The binder covers a surface of strands and loops on Secreted Ly-6/uPAR domain-containing protein 2, where positively charged side chains lie among aromatic and aliphatic ones.

Target: MQFHAGFLLAILLSLQLASAQAMWCHHCKGFGGCSHKSRCRGDSTHCVTVATRDLISFNNLPLVTKRCQRGCPTIESLGLGPNVSIVCCQASLCNQD

Starting antibody Fv: VH: QVQLQESGPGLVKPSETLSLTCTVSGFSISKGNWHWVRQAPGKGLEWLGVIDHSGNSHYNTPFTSRLTISVDTSKNQFSLKLSSVTAADTAVYYCARDDTTSLEHWGQGTLVTVSS VL: EIVLTQSPDFQSVTPKEKVTITCRASQSIDDDLHWYQQKPDQSPKLLIKHVDELESGIPSRFSGSGSGTDFTLTINSLEAEDAATYYCQQGYGTDDTFGQGTKLEIK

Here is the predicted structure of the unmutated complex.
């Protein structure tokens, strides 16, 4: 009987530890911002926010993309022009609006 | 259940404006991002642009001079206008929805033929 | 512009066999890669999002893998109903792009 209780506790603790060690970021796309909590893949190191301004539309909010990523991207690596801003951070869910 | 349905003329003359409407049912247009995608006969999918309920939009670069996407929240609809069409604009036009980065819901598609 | 290149363009396949379709991105798109199935005269249907997250109602014979620039869609035991064109799509950049498509036919 004691073996079943210890086994169940070990399973519960393992599930808790696995969840606690997972990195979470917002992963979404939306004008002006967005929010969608997501569990990152295990090799993610950063939460990223990329904001792109549409040079043709005068009144549009910037298109904001949020994601998990391994490393912080550069403007050159995204293939985007000078109308782009990138913010990286390394704490879970740190890429909130 | 989110349902999207395209409507509009199936035949448009060259140099005129192609105009389509997507009617959204089972879900509020205020939630998510709303896309137009097209597919020329026998060809692949081509993304055209996106709009939100407030009218913020972003168009695929080759289409920025000819494309207008608009939204009518009171009718739960969004629409497409593509000006100065040619035979190259003959395609099936799809509306679609996302709230992340994938297109989860698609309309049935409507064929628009550009012919004299 | 982020270009997605699929391989092969066309494949004729025997039922019950394993099928792999590849998608290569012109730059890293991390895990922002999605797969769609399109049967003749139908809308595309989302199969897999974010590389390996199977959509509800999609049979478990479908799976995805990869990261960065190289991605794979796998059908482990092909069924006749899987005859379709398959597309990859990225949402990493400001403009969404699709691969050119891979058509599967049943022998």
């Amino acid at each position: 009987m004691q073996f079943h209780a210890g086994f169940l506790l070990a399973i519960l603790l393992s599930l808790q530890l696995a969840s606690a060690q997972a990195m979470w970021c917002h992963h979404c796309k939306g004008f002006g911002g967005c929010s969608h909590k997501s569990r990152c893949r295990g090799d993610s190191t950063h939460c990223v926010t990329v904001a792109t301004r549409d040079l043709i539309s005068f009144n549009n909010l910037p298109l904001v993309t949020k994601r998990c990523q391994r490393g912080c991207p550069t403007i050159e690596s995204l293939g985007l022009g000078p109308n782009v801003s990138i913010v990286c951070c390394q704490a879970s869910l740190c890429n909130q609006d | 259940q989110v349902q999207l349905q395209e409507s509009g003329p199936g035949l448009v003359k060259p140099s005129e404006t192609l105009s389509l409407t997507c009617t959204v049912s089972g879900f509020s247009i205020s939630k998510g991002n709303w896309h137009w995608v097209r597919q020329a006969p026998g060809k692949g999918l081509e993304w055209l642009g996106v709009i939100d309920h407030s009218g913020n939009s972003h168009y695929n670069t080759p289409f920025t001079s000819r494309l207008t996407i608009s939204v009518d929240t009171s009718k739960n609809q969004f629409s497409l206008k593509l000006s100065s069409v040619t035979a190259a604009d003959t395609a099936v036009y799809y509306c679609a929805r996302d709230d992340t980065t994938s297109l989860e819901h698609w309309g049935q598609g409507t064929l628009v033929t550009v012919s004299s | 512009e982020i270009v997605l290149t699929q391989s092969p363009d066309f494949q004729s396949v025997t039922p019950k066999e394993k099928v792999t379709i590849t998608c290569r991105a012109s730059q890293s798109i991390d895990d922002d890669l999605h797969w769609y199935q399109q049967k003749p005269d139908q809308s595309p249907k989302l199969l897999i999002k974010h590389v390996d997250e199977l959509e509800s109602g999609i049979p478990s014979r479908f799976s995805g893998s990869g990261s960065g620039t190289d991605f794979t869609l796998t059908i482990n035991s092909l069924e006749a109903e899987d005859a379709a064109t398959y597309y990859c799509q990225q949402g990493y950049g400001t403009d969404d792009t699709f691969g050119q498509g891979t058509k599967l036919e049943i022998k």

All structures and binding outcomes here come from computation, not measurement. Numbering is sequential along each chain. Binder residues are marked heavy or light, and unmarked residues are the target's. Each variant is built on and compared with the reference, the best design so far.

Problem: Heavy D52 rests against F31, and the heavy S57 backbone hydrogen-bonds to N60. What does heavy D52N + heavy S57A do?

Solution: Predicted binding is essentially unchanged, and the reference stays. Both contacts persist, suggesting that neither needs the lost charge or hydroxyl.

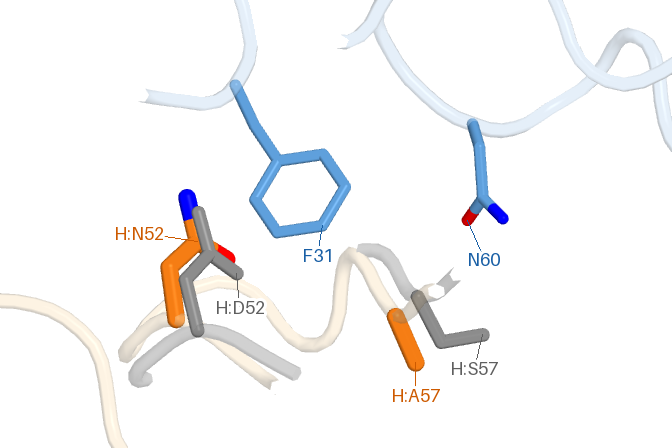
Heavy D52N + heavy S57A near F31 and N60, with old side chains gray, new ones orange and target residues blue. These views use one predicted model apiece and draw its polar contacts as dashes; the text goes by what most predictions agree on, which may be fewer bonds.

Problem: Heavy D52 and heavy H58 touch F31, while R41 meets light V51 and forms a salt bridge with light D52. What follows from heavy D52M + heavy H58Y + light V51Y + light D52Q?

Solution: Predicted affinity decreases sharply. The variant cannot be placed reliably on the target, so no contacts explain the loss.

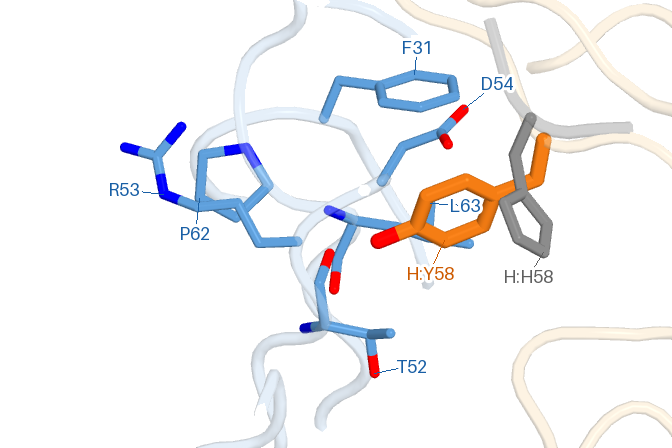
Heavy H58Y, overlaid on the reference pose, near F31, T52 and L63.

Problem: The heavy S57 backbone bonds to N60, light H50 touches H27, light Y92 touches R67 and L78, and light D96 pairs with K29. How does heavy S57H + light H50Q + light Y92I + light D96W fare?

Solution: Predicted affinity holds about level, and the reference remains. The K29 salt bridge disappears, but light Q50 hydrogen-bonds to H27 and S38, and light D30 pairs with R67. Gains may offset losses.

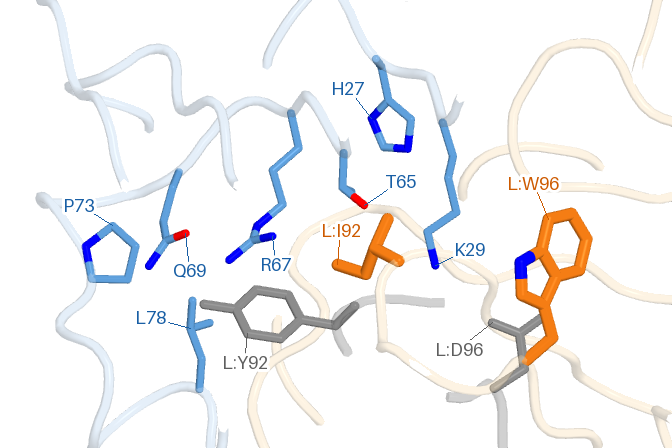
Light Y92I + light D96W near K29, R67 and L78.

Problem: Light V51 lies against R41, and light Y92 against R67 and L78. Does light V51I + light Y92F matter?

Solution: Predicted binding is about the same, so neither is kept. These similar side chains retain their partners, and the tyrosine hydroxyl seems dispensable.

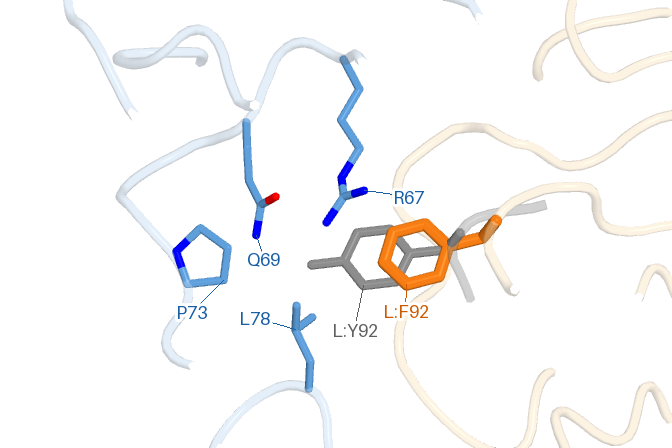
Light Y92F near R67 and L78.

Problem: Heavy S57 bonds to N60 through its backbone. What about heavy S57Q alone?

Solution: Predicted affinity barely moves, leaving the reference in place. The bond survives, as with alanine and histidine, probably because it needs no particular side chain.

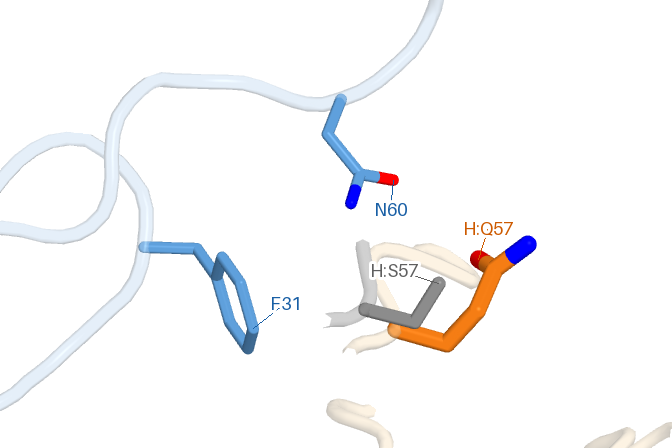
Heavy S57Q near F31 and N60.

Problem: Heavy N56 touches F31 and L61, bonding to the latter's backbone. Heavy T100 meets H36, light D31 meets R41, and light Y92 meets R67 and L78. What does heavy N56L + heavy T100D + light D31P + light Y92L do?

Solution: Predicted binding is reduced. Heavy L56 keeps the packing, but its side chain cannot hydrogen-bond, and the other substitutions give up H36, R41 and L78. Any of these losses could contribute.

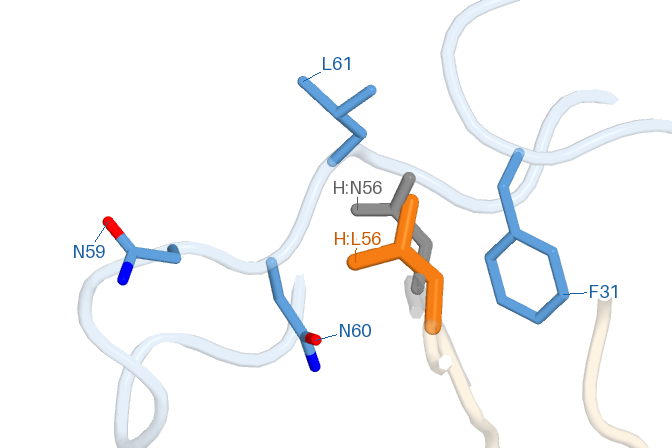
Heavy N56L near F31 and L61.

Problem: Heavy V50 sits against F31. How does heavy V50Y compare?

Solution: It is predicted to bind more weakly. Tyrosine still touches F31, but heavy D52 and heavy H58 no longer do, suggesting that the larger ring crowds its neighbours.

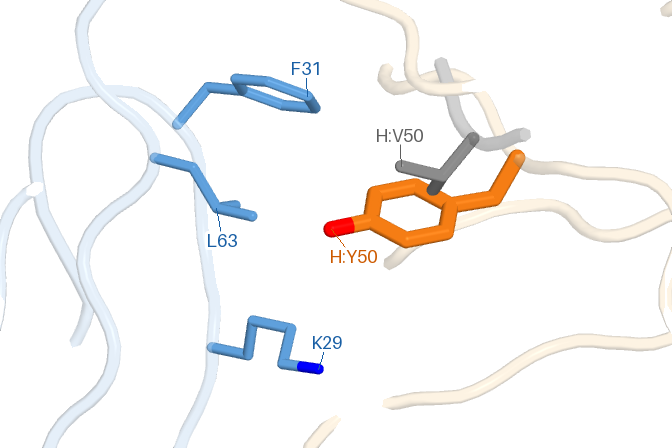
Heavy V50Y near K29, F31 and L63.

Problem: The light G91 backbone hydrogen-bonds to K29. What happens with light G91R?

Solution: Predicted affinity increases, making this the reference. The bond remains, although arginine puts a positive charge near K29. Heavy T101 gains packing with H27 and C28, and light D30 bonds to the R70 backbone, so these indirect gains may outweigh the repulsion.

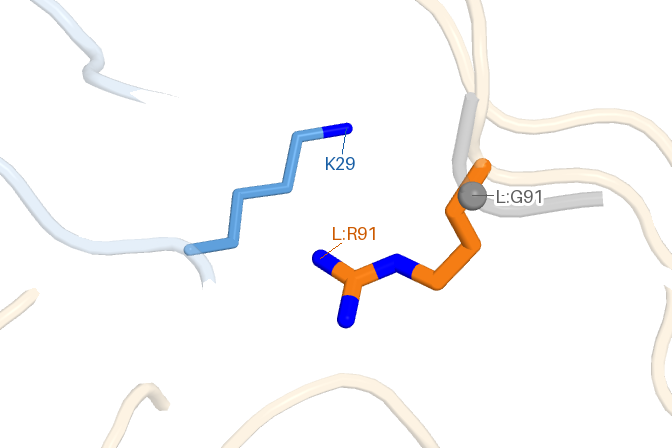
Light G91R beside K29.

Problem: Light T94 now touches T52 and L80. What does light T94P change?

Solution: Predicted binding is effectively unchanged, and the reference stands. Proline touches the same residues, so its rigid ring appears to fit.

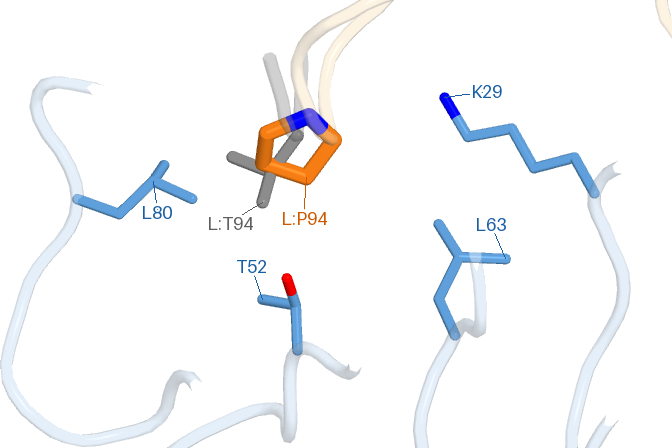
Light T94P near T52 and L80.

Problem: Heavy S57 now only grazes F31 and D54, light T94 touches T52 and L80, and light D32 and light D95 lack stable partners. What about heavy S57A + light D32Q + light T94P + light D95H?

Solution: The modelled interface improves, and all four carry forward. The heavy A57 backbone bonds to N60, light Q32 meets R67, light P94 retains its packing and light H95 brushes L80, though light R91 loses its K29 bond. Alanine and proline looked neutral earlier, so replacing the aspartates may matter, but no variant isolates that.

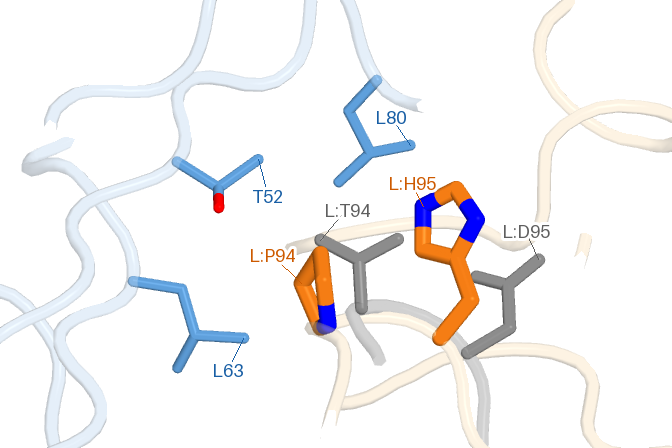
Light T94P + light D95H near T52, L63 and L80.

Problem: Heavy H58 contacts F31, T52, D54 and L63, while heavy D98, heavy D99 and light I29 make no lasting contact. How does heavy H58G + heavy D98Q + heavy D99E + light I29V fare?

Solution: Predicted binding is improved, and this becomes the reference. Heavy Q98 bonds to the K29 backbone. Heavy G58 makes little contact, but the backbones of heavy G55 and heavy A57 bond to N59, and heavy N56 switches its bond from L61 to N60. Glycine may let the loops settle together, although the credit belongs to the set.

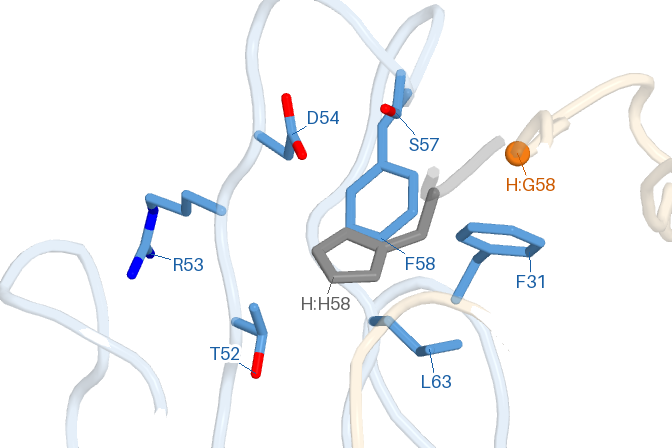
Heavy H58G near F31, D54, S57 and F58.

Problem: Heavy K31 has no regular partner, while light Y92 touches L78 and L80 and bonds to the L78 backbone. What follows from heavy K31S + light Y92H?

Solution: The variant is predicted to bind more tightly and replaces the reference. Histidine preserves tyrosine's contacts, light Q27 bonds to the G79 backbone, and light R91 lies against K29 without their charges crowding. That relief may help, but neither substitution is tested alone.

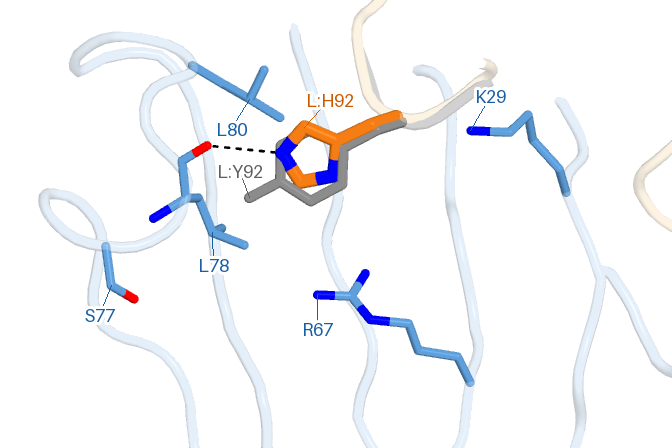
Light Y92H near K29, L78 and L80.

Problem: Heavy N56 touches F31 and L61 and hydrogen-bonds to N60. What does heavy N56G do?

Solution: Predicted affinity decreases. Glycine merely skims F31, N59 and L61, and the N60 bond is gone. Asparagine probably suits this spot by combining packing with hydrogen bonding.

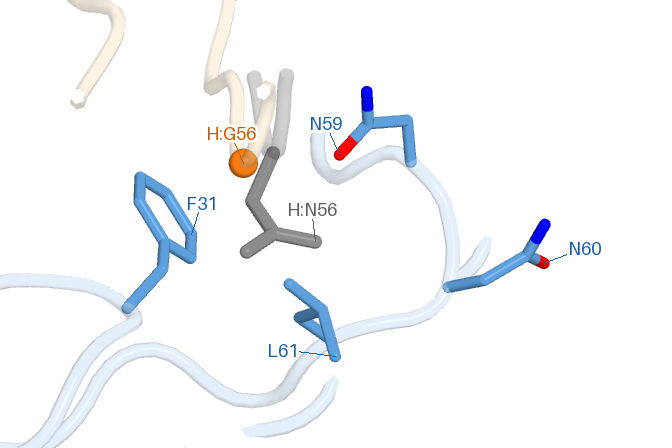
Heavy N56G near F31, N60 and L61.

Problem: Heavy N56 engages F31, N60 and L61, and light Q27 bonds to the L78 and G79 backbones. Light D30 pairs with R67, and light D52 with R41. What about heavy N56D + light Q27S + light D30E + light D52P?

Solution: The modelled interface deteriorates severely. Heavy D56 keeps only L61, and the substituted light residues all disengage. Losing the salt bridges probably contributes; even glutamate, despite its charge, fails to hold R67.

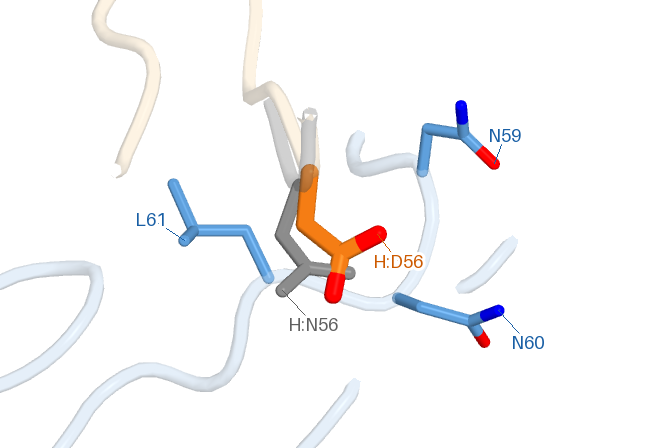
Heavy N56D near N59, N60 and L61, with the reference overlaid on the new pose.

Problem: Heavy D52 grazes F31, light D30 and light D52 pair with R67 and R41, and light H95 bonds to S57. How does heavy D52I + light D30Q + light D52W + light H95S compare?

Solution: Predicted binding is greatly reduced. Isoleucine meets F31, glutamine R67 and tryptophan R41, but the salt bridges and S57 bond vanish. Neutral packing seems a poor replacement for charge pairing, though hydrogen bonds to K29, N59 and N60 are also lost.

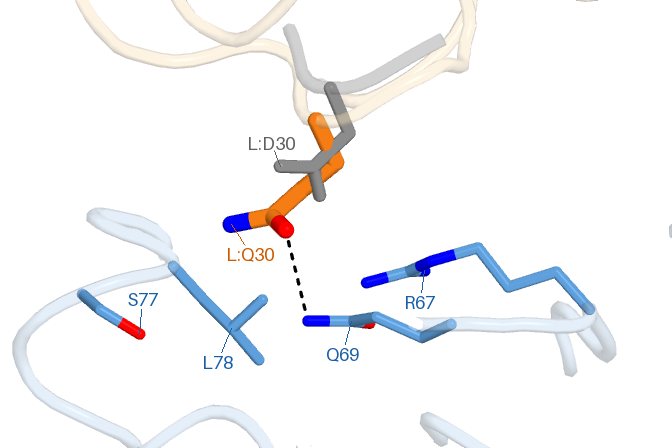
Light D30Q near R67, Q69 and L78.

Problem: Heavy N56 engages F31, N60 and L61, light H50 touches H27, light H92 holds L78 and L80, and light P94 meets F58. What does heavy N56F + light H50Y + light H92F + light P94R do?

Solution: It is predicted to bind far more weakly. Light R94 leaves F58 for a D54 salt bridge and bonds to the target backbone. Both phenylalanines keep their packing but forfeit hydrogen bonds, to N60 and L78, so the losses may outweigh the gains.

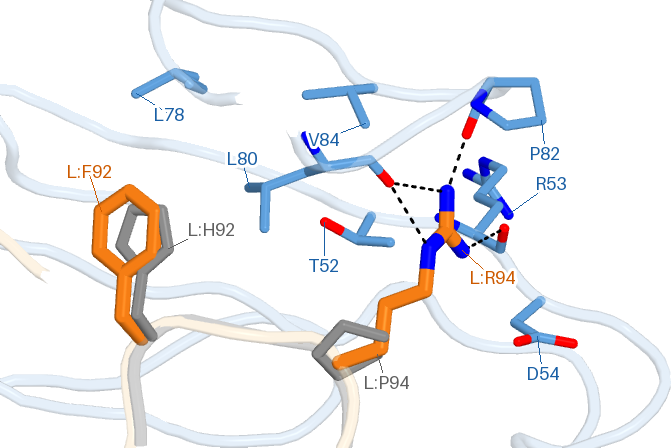
Light H92F + light P94R near D54, L78 and L80.

Problem: Heavy N56 bonds to N60, light H92 to L78 and light H95 to S57, while light G93 brushes K29 and L80. What follows from heavy N56M + light H92L + light G93W + light H95T?

Solution: Predicted affinity decreases steeply. Methionine lies against F31 and L61, and tryptophan against L80, but those hydrogen bonds disappear, along with bonds to N59. Added hydrophobic surface apparently cannot compensate.

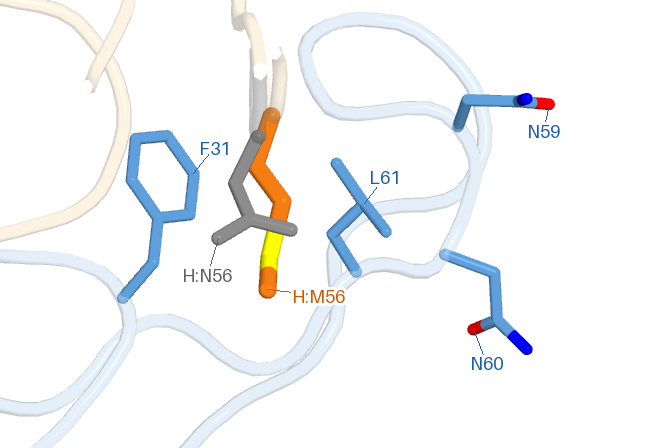
Heavy N56M near F31, N60 and L61.

Problem: The heavy A57 backbone bonds to N59, and light H95 bonds to S57. Heavy T100 and light R91 make backbone bonds to K29 and rest against H36 and K29, respectively. How does heavy A57T + heavy T100N + light R91G + light H95P fare?

Solution: The modelled interface deteriorates. Heavy N100 adds a bond to H36, but heavy T57 loses its N59 bonds, light G91 its K29 packing and light P95 its hold on S57. These losses plausibly dominate.

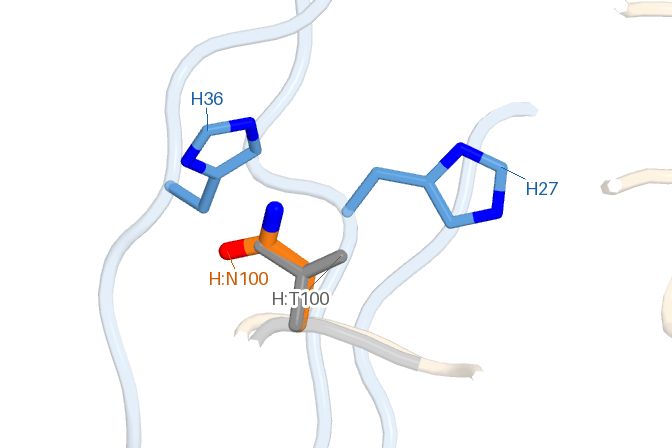
Heavy T100N near H27 and H36.

The best design is the reference established by heavy K31S + light Y92H, predicted to bind far more tightly than the start. It also carries heavy S57A + heavy H58G + heavy D98Q + heavy D99E and light I29V + light D32Q + light G91R + light T94P + light D95H.

Final design: VH: QVQLQESGPGLVKPSETLSLTCTVSGFSISSGNWHWVRQAPGKGLEWLGVIDHSGNAGYNTPFTSRLTISVDTSKNQFSLKLSSVTAADTAVYYCARQETTSLEHWGQGTLVTVSS VL: EIVLTQSPDFQSVTPKEKVTITCRASQSVDDQLHWYQQKPDQSPKLLIKHVDELESGIPSRFSGSGSGTDFTLTINSLEAEDAATYYCQQRHGPHDTFGQGTKLEIK

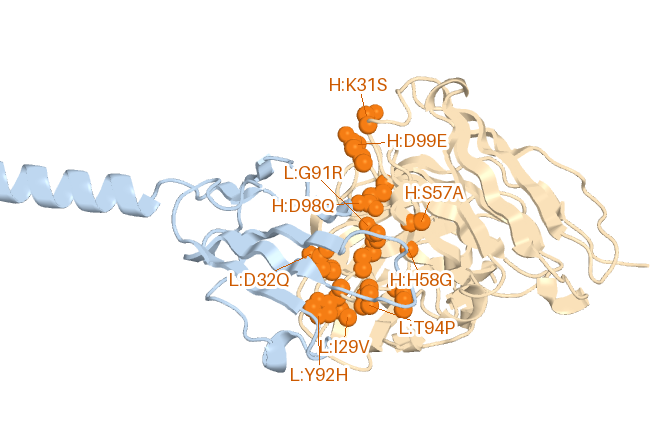
The final complex, with the target pale blue, the binder pale orange and side chains that differ from the start as orange spheres.

The predictions favor a binder that hydrogen-bonds along the target's backbone and packs without crowding. Heavy N33, heavy Q98 and heavy T100 hold the K29 backbone, with arginine preferred to glycine at light 91. Around F31, they favor compact valine at heavy 50 and asparagine at heavy 56, while small residues at heavy 57 and 58 accompany backbone pairing with N59.

On the less direct evidence of combined substitutions, they also favor aspartates at light 30 and 52 facing R67 and R41, and histidines at light 92 and 95 that both pack and hydrogen-bond. The changes to avoid are tyrosine at heavy 50, replacing heavy N56, giving up the salt bridges to the arginines, and trading hydrogen bonds for hydrophobic bulk.